# Side-chain substitutions in a minibinder against a Janibacter indicus protein

The target is an ATP-binding cassette domain-containing protein from Janibacter indicus, and the binder is a 63-residue miniprotein with four helices. All structures and outcomes here are computed predictions, not assay results.

Target sequence: MKDAVVRRGRWRLGPVTWCAQPGVTALVGANGAGKSTFLDLASGRLRPRAGKVTSTGRVAHLPQHVDFPFGVTARDCVEFAAAMTSPSGIDLQSAATQALSSVDLVSASGMVARKLSGGQQRRLAVAQIIVDSPPVIVLDEPFAGLDPLQRDALVDWIVGAGTRASVVVAMHDVEVVEQMADQLLVLADGEIAYAGRVDALSLDGGISTVPEAIRSLMQQPKVAS

Starting binder: MYEKLSKVFEDAIREHAKDPKKREIAEKHLKEVKEMTEEEFMKYFNQVVSVNPSIKKLLEAKQ

A model of the two together, with the target as the first chain:
Amino acid sequence: MKDAVVRRGRWRLGPVTWCAQPGVTALVGANGAGKSTFLDLASGRLRPRAGKVTSTGRVAHLPQHVDFPFGVTARDCVEFAAAMTSPSGIDLQSAATQALSSVDLVSASGMVARKLSGGQQRRLAVAQIIVDSPPVIVLDEPFAGLDPLQRDALVDWIVGAGTRASVVVAMHDVEVVEQMADQLLVLADGEIAYAGRVDALSLDGGISTVPEAIRSLMQQPKVAS
Amino acid sequence: MYEKLSKVFEDAIREHAKDPKKREIAEKHLKEVKEMTEEEFMKYFNQVVSVNPSIKKLLEAKQ
């Protein structure tokens, strides 16, 4: 499923033109490069100053920082999201279990959400936003605070979700891009330094790896003198 | 307390959750939401239901 065409007017970010592709897009840039602003524009949480943002379906957005009410269980959180997004007559308990299973949290479903680890809380928030199978999913720094096993599990989920939706993942750790993403966006100084397939990235000028090429793009001045 | 904004949100959720099962789930969740600050509530609302057009319309109608 594919449903977003993005044209940006000028504010600290842009002008940018981008269309969400099926599969996984890695959005890479240093902290403060405009990744969160880009995602806010793509999800409709922020209106562009100029240009247009359009989408033909719901854009699910995982924010960089997640939180939960005190006293609710993981299951309670996902059932609530299912109740708010699902048509009448849906088995809400089954939908919640399937979403929790997708993020490997069924065993923790009875635990209070605020008692979960930071990585588990982030996966819980993912379960909430995907319970109705959105066509576009935007994840803002979803790997932050995860140990290696938690990260690998989330990467596996992202790859699988990419077969059914357009998934955009904002990050600054370039080492995981090849494992996860088909498409790459590199932001530098509020501009797109690269937009295209990961396998089309040029490895010239003494650059031998994809991570090296991405890091080079992250550090380039955008305006050539 | 942010009673005006929280009340509008609660009313919109209750109007959306007319199915008895949905109502039960919503009421359980809303009981716990009342302990959140307005800032926490708005972040959580944006996290969970911000993209549901039906709820957005209800919130706009309720003010």
């Amino acid at each position: 499923m594919k449903d977003a065409v993005v044209r940006r007017g000028r504010w600290r970010l842009g002008p940018v033109t981008w269309c969400a592709q099926p599969g996984v897009t890695a959005l890479v840039g240093a902290n403060g490069a405009g990744k969160s602003t880009f995602l806010d524009l793509a999800s409709g949480r922020l209106r562009p100053r100029a240009g247009k943002v359009t989408s033909t379906g719901r854009v699910a957005h995982l924010p960089q920082h997640v939180d939960f009410p005190f006293g609710v269980t993981a299951r309670d959180c996902v059932e609530f999201a299912a109740a708010m997004t699902s048509p009448s007559g849906i088995d809400l308990q089954s939908a919640a279990t399937q979403a929790l299973s997708s993020v490997d949290l069924v065993s923790a479903s009875g635990m209070v959400a605020r008692k979960l680890s930071g990585g588990q809380q982030r996966r819980l928030a993912v379960a909430q936003i995907i319970v109705d199978s959105p066509p576009v999913i935007v994840l803002d720094e979803p790997f932050a605070g995860l140990d290696p096993l938690q990260r690998d599990a989330l990467v596996d989920w992202i790859v699988g979700a990419g077969t059914r939706a357009s998934v955009v993942v904002a990050m600054h750790d370039v080492e995981v891009v090849e494992q996860m993403a088909d498409q790459l966006l590199v932001l530098a100084d509020g501009e797109i330094a690269y937009a295209g397939r990961v396998d089309a990235l040029s490895l010239d000028g003494g650059i031998s790896t994809v991570p090296e090429a991405i890091r080079s793009l992250m550090q380039q001045p955008k305006v050539a003198s | 307390m942010y009673e005006k904004l929280s009340k509008v949100f609660e009313d919109a959720i209750r109007e959306h959750a007319k199915d008895p099962k949905k109502r039960e789930i919503a009421e359980k969740h809303l009981k716990e939401v009342k302990e959140m600050t307005e800032e926490e509530f708005m972040k959580y609302f944006n996290q969970v239901v911000s993209v549901n057009p039906s709820i957005k319309k209800l919130l706009e109608a309720k003010q």

The binder's first two helices lie against a helical stretch of the target: binder I13, I25 and H29 gather around target F80, while binder I13 and H16 cover target M84. Binder K28 forms a salt bridge with target D76. From helix 3, binder Y44 and Q47 reach the target loop spanning V66 to P69 and hydrogen-bond to target Q128.

Each step alters the best binder so far, called the parent sequence.

## Step 1: E35M, Y44M and N52D

Binder E35 has no stable partner, Y44 contacts target F68, P69 and Q128, and N52 hydrogen-bonds to the target's M84 backbone. If tested, this combination should come out far behind the parent sequence. No reliable pose emerges. Losing the tyrosine's contacts may contribute, but the substitutions cannot be separated.

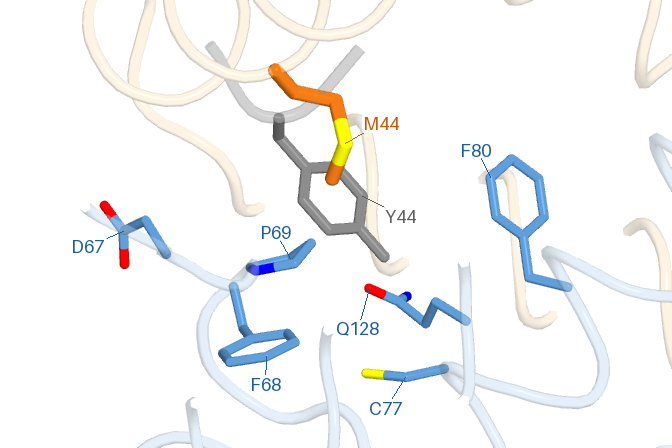
Y44M overlaid on the earlier pose, with the old side chain gray, the new one orange, and target residues including F68, P69 and Q128 blue. In every panel, a dashed line is a polar contact in that particular model; the description keeps to bonds found in a majority of the models.

## Step 2: N52Y

Only binder N52, the loop residue bonded to target M84, changes. The predicted call is essentially no effect on binding, and the parent stays. Tyrosine rests against target F80, A81 and M84, so added packing may offset the lost hydrogen bond.

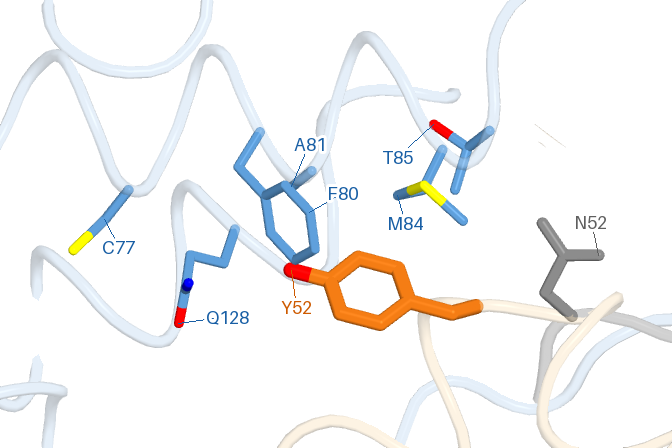
N52Y beside target F80, A81 and M84.

## Step 3: E40Y

Binder E40, in helix 3, sits near the similarly negative target D67. The E40Y variant is predicted to engage the target less strongly than the parent sequence. It cannot be placed confidently, so contacts do not explain why removing an apparent repulsion hurts.

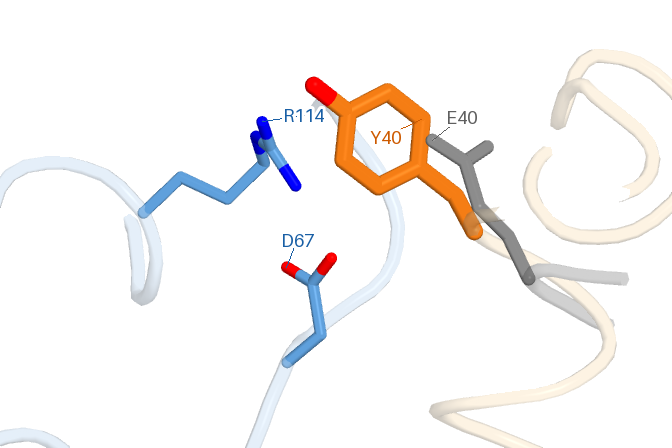
E40Y with target D67 and R114.

## Step 4: E35Q

Binder E35, in helix 2, has no lasting target contact. Here is the call for E35Q: predicted binding is flat, and the parent stays. Glutamine also finds no partner, which probably explains the indifference, although binder S50 gains a hydrogen bond to target R45.

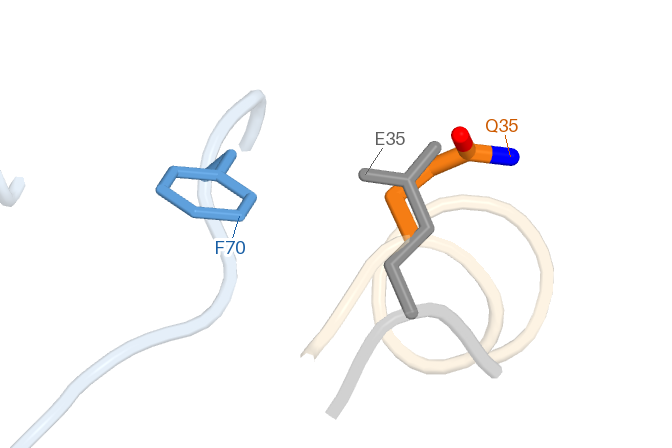
E35Q with target F70.

## Step 5: V33I

Binder V33, in helix 2, leans on target P69. If tested, V33I should come out about level with the parent sequence, so valine stays. Isoleucine only grazes that proline: a larger side chain need not pack better.

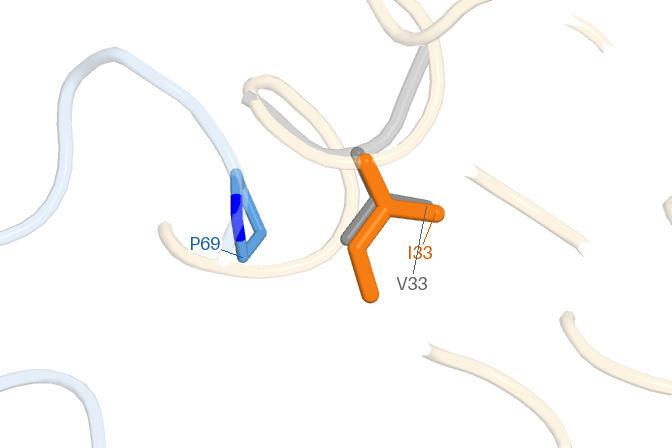
V33I beside target P69.

## Step 6: K21S

Binder K21, in the loop before helix 2, just brushes target L92. The prediction for K21S is enhanced binding, and it joins the parent sequence.

Serine's contact is equally marginal. Elsewhere, binder F9 and Q47 gain packing against target F80 and A125 respectively, while binder H16 loses its hydrogen bond to target M84 and binder I25 leaves target L92. The altered loop may let the helices settle differently, though local contacts offer no explanation.

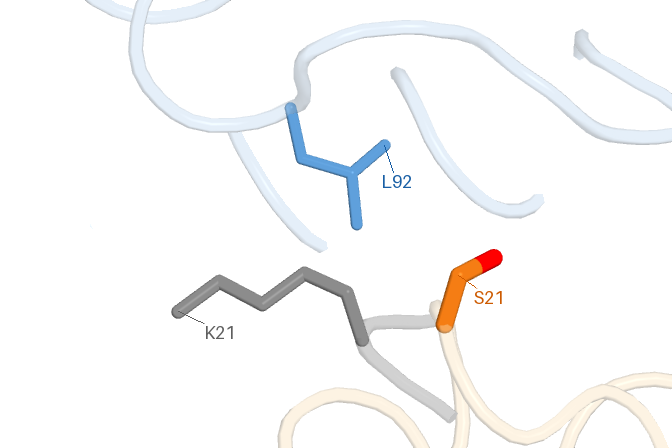
K21S near target L92.

## Step 7: E10I

Binder E10, in helix 1, lacks a consistent partner. The E10I variant is expected to engage about as strongly as the parent sequence and is not kept. Isoleucine likewise stays off the target, and binder V33 loses contact with target P69 at no evident cost.

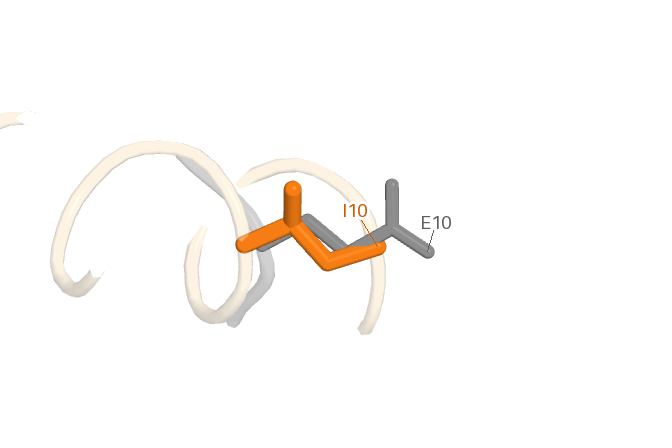
E10I, with no target residue close enough to draw.

## Step 8: D19L, Q47N and V49S

Binder D19 and V49 skim target S88 and R45 respectively. Binder Q47 lies against target P63, V66 and A125 and hydrogen-bonds to Q128 and the D67 backbone. Here is the call: predicted binding is sharply down, with no dependable pose. The shorter asparagine may fail to reach glutamine's partners, though its effect is not isolated.

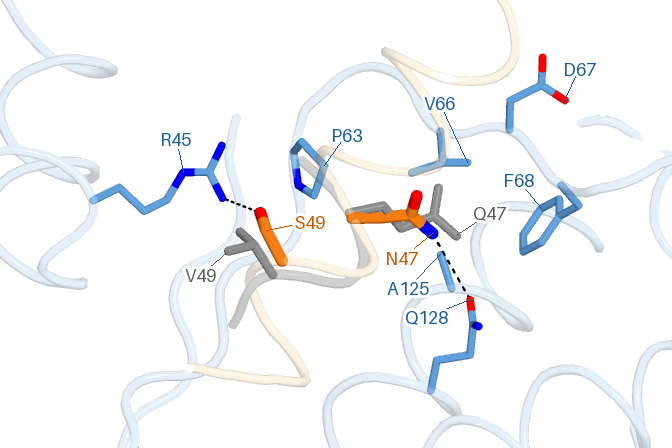
Q47N and V49S with target R45, V66, D67 and Q128.

## Step 9: I13Y, M36Y and E40G

Binder I13 touches target F80, and binder M36 touches target P69. Binder E40, still near target D67, forms a salt bridge with target R114 in this parent. If tested, the trio should fall far behind the parent sequence. Its placement is uncertain. Crowding by the tyrosines and helix destabilization by glycine are both plausible causes.

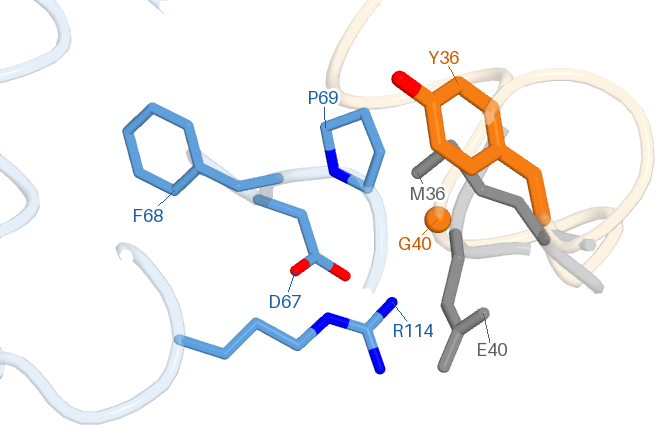
M36Y and E40G overlaid on the earlier pose, with target D67, F68, P69 and R114.

## Step 10: H29F

Binder H29, in helix 2, sits among target P69, V72, C77 and F80. The predicted call for H29F is greatly enhanced binding, and it is carried forward.

Phenylalanine contacts target F70, V72, D76, C77 and F80. This largely nonpolar patch probably prefers a hydrocarbon ring to histidine, whose nitrogens are costly to bury without partners. Farther away, binder S50 and N52 gain hydrogen bonds to the backbones of target H61 and Q128 respectively. Binder E40 leaves both target D67 and R114, suggesting a wider adjustment of the pose.

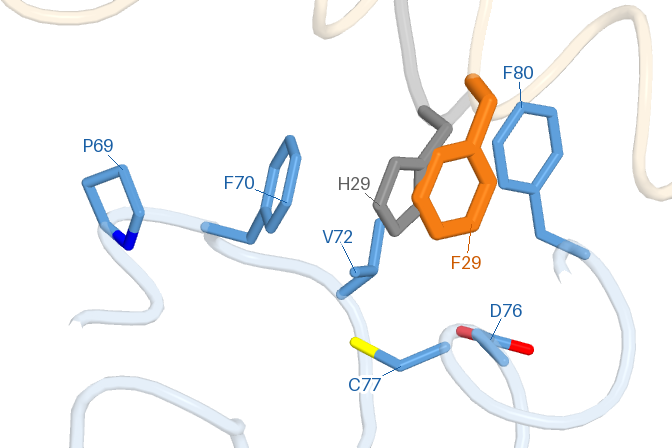
H29F among target V72, D76, C77 and F80.

## Step 11: I25K, V51L and S54W

Binder I25 rests on target D76, E79 and F80, and binder V51 on target Q128 and I129. Binder S54 hydrogen-bonds to target R58 and D132 and touches T85. This variant is predicted to engage far less strongly than the parent sequence, and it lacks a trustworthy pose. Tryptophan may disrupt serine's compact polar network, but either companion substitution could also be responsible.

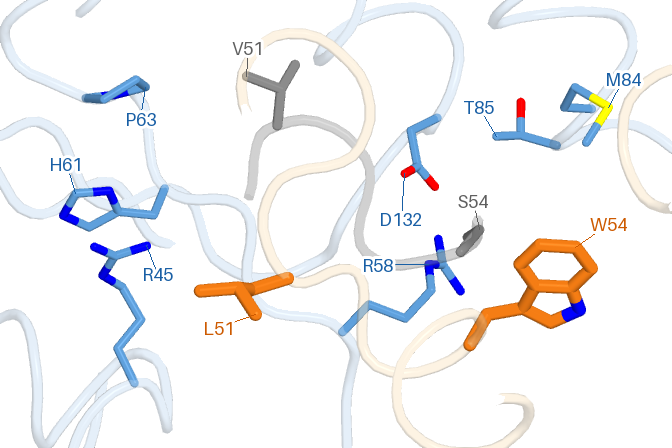
V51L and S54W overlaid on the earlier pose, with target R58, H61, T85 and D132.

## Step 12: K57E

Binder K57, in helix 4, makes no persistent contact. Here is the call for K57E: computed binding is flat, so lysine stays. Glutamate touches target R58 without forming a salt bridge, perhaps explaining why the opposite charges bring no benefit.

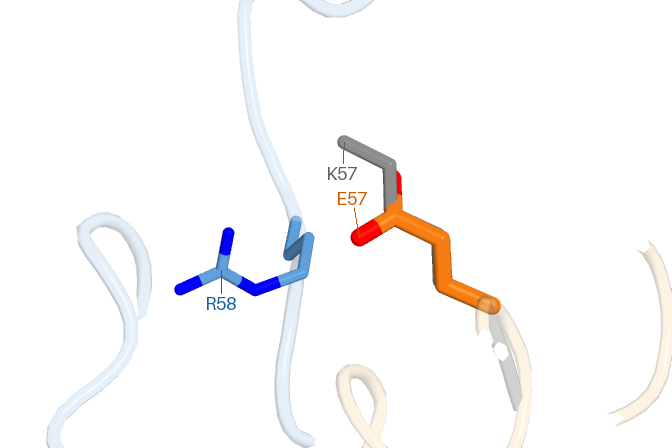
K57E beside target R58.

## Step 13: K34E, F45Y and Q47F

Binder K34 and F45 have no regular partners, while Q47 touches target V66 and hydrogen-bonds to the D67 backbone. If tested, this combination should come out ahead of the parent sequence, and all three substitutions are kept.

Binder F47 nestles among target P63, V66, D67, F68, A125 and Q128, and binder Y44 gains a backbone hydrogen bond to target D67 and packing against F68. Binder E34 and Y45 remain unengaged. The ring filling a mostly nonpolar site is a plausible explanation, but no variant tests it alone.

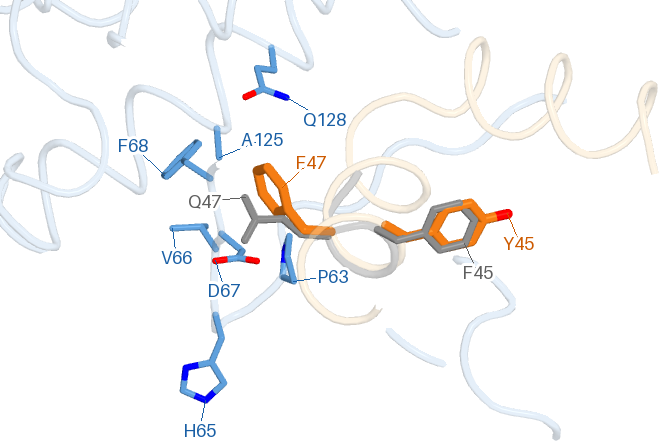
Q47F and F45Y with target P63, V66, F68, A125 and Q128.

## Step 14: P53I

Binder P53 begins helix 4 against target R58, V59, A60 and D132. The predicted call for P53I is reduced binding. Isoleucine additionally reaches target P134 and P135, but binder N52 loses its hydrogen bonds to target Q128, and binder I13 leaves target M84. Proline's rigidity probably helps position the neighboring loop.

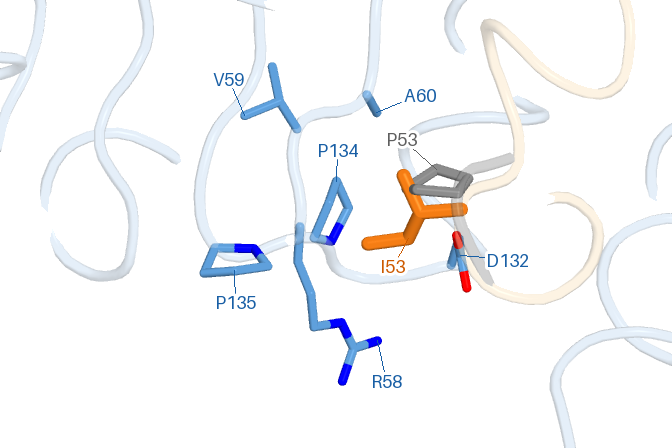
P53I with target R58, D132, P134 and P135.

## Step 15: K22Y, N52R and P53Q

Binder K22 hydrogen-bonds to the target backbone at A83 and S86, and binder N52 to target Q128 and D132. Binder P53 lies on target R58 to A60 and D132. This variant is expected to engage far less strongly than the parent sequence.

Tyrosine spreads along the target loop around P87, but arginine approaches the similarly positive target R58, and glutamine makes only glancing contact. Binder S50 also loses its bonds to the target's H61 backbone. Repulsion and a loosened turn may outweigh the new packing, though individual effects are unresolved.

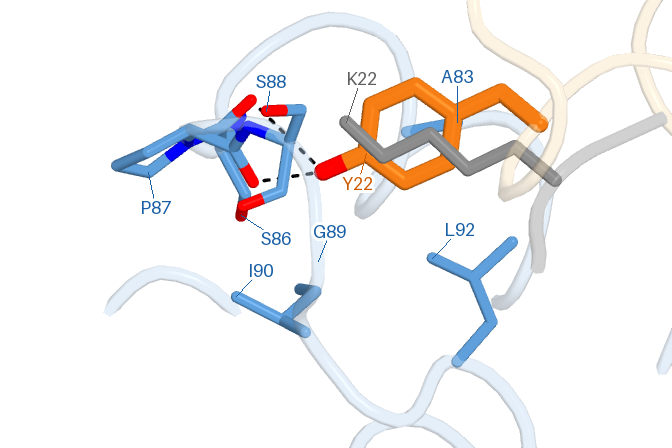
K22Y beside target A83, S86, P87, S88 and L92.

## Step 16: I25N

Binder I25, in helix 2, covers target D76, E79 and F80. Here is the call for I25N: modelled binding is flat, and isoleucine stays. Asparagine still touches target E79 and F80 and hydrogen-bonds to the D76 and F80 backbones, perhaps compensating for lost nonpolar surface.

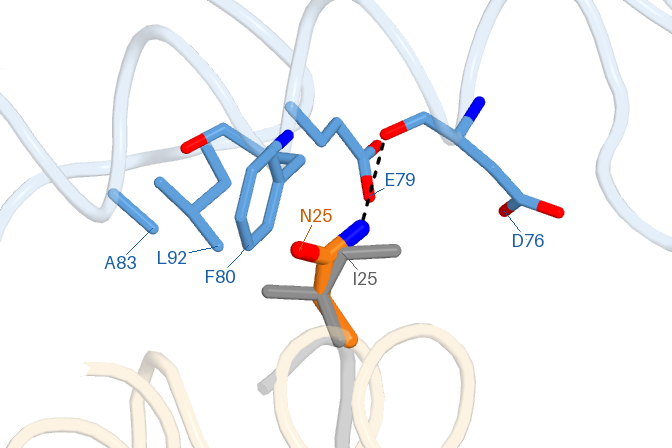
I25N with target D76, E79 and F80.

## Step 17: L58D

Binder L58, in helix 4, scarcely reaches target M84. If tested, L58D should finish roughly level with the parent sequence, which is retained. Aspartate has no stable contact, suggesting that this position contributes little.

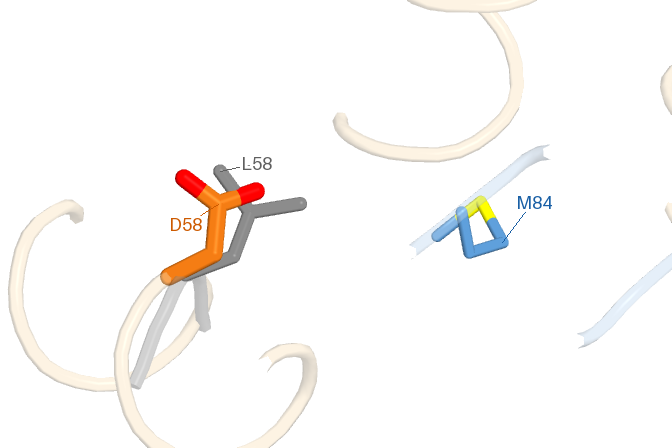
L58D near target M84.

## The resulting design

The best design comes from step 13 and carries K21S, H29F, K34E, F45Y and Q47F. It is predicted to bind far better than the start, with a confidently modelled interface.

Final binder: MYEKLSKVFEDAIREHAKDPSKREIAEKFLKEVEEMTEEEFMKYYNFVVSVNPSIKKLLEAKQ

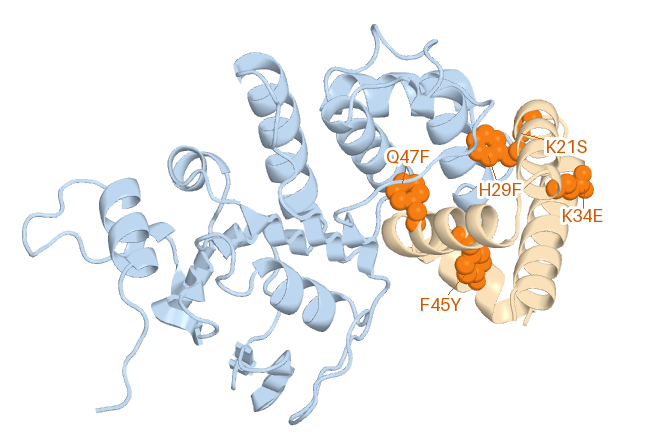
The final complex, with the target pale blue, the binder pale orange, and side chains that differ from the start as orange spheres.

## What this target wants from a binder

The predictions favor nonpolar coverage of target F80 and its surroundings. Phenylalanine at binder position 29 has the clearest support, with binder F9, I13 and I55 extending the cover across target F80 and M84. Aromatic residues at binder positions 44 and 47 appear to suit the target loop around F68, although that evidence comes from combined substitutions.

The favored design also has a compact polar segment: binder S50 bonds to target H61, binder N52 to target Q128 and D132, and binder S54 to target R58 and D132, with proline preferred over isoleucine at binder position 53. Binder K22 and K28 add polar anchors. Binder positions 10, 25, 33, 35, 57 and 58 tolerate the single substitutions tried, without predicted gain.

The predictions disfavor tyrosine at binder position 40 in the starting design, along with combinations that shrink binder residue 44 or 47, enlarge residues 13 and 36 or residue 54, or bring positive charge toward target R58.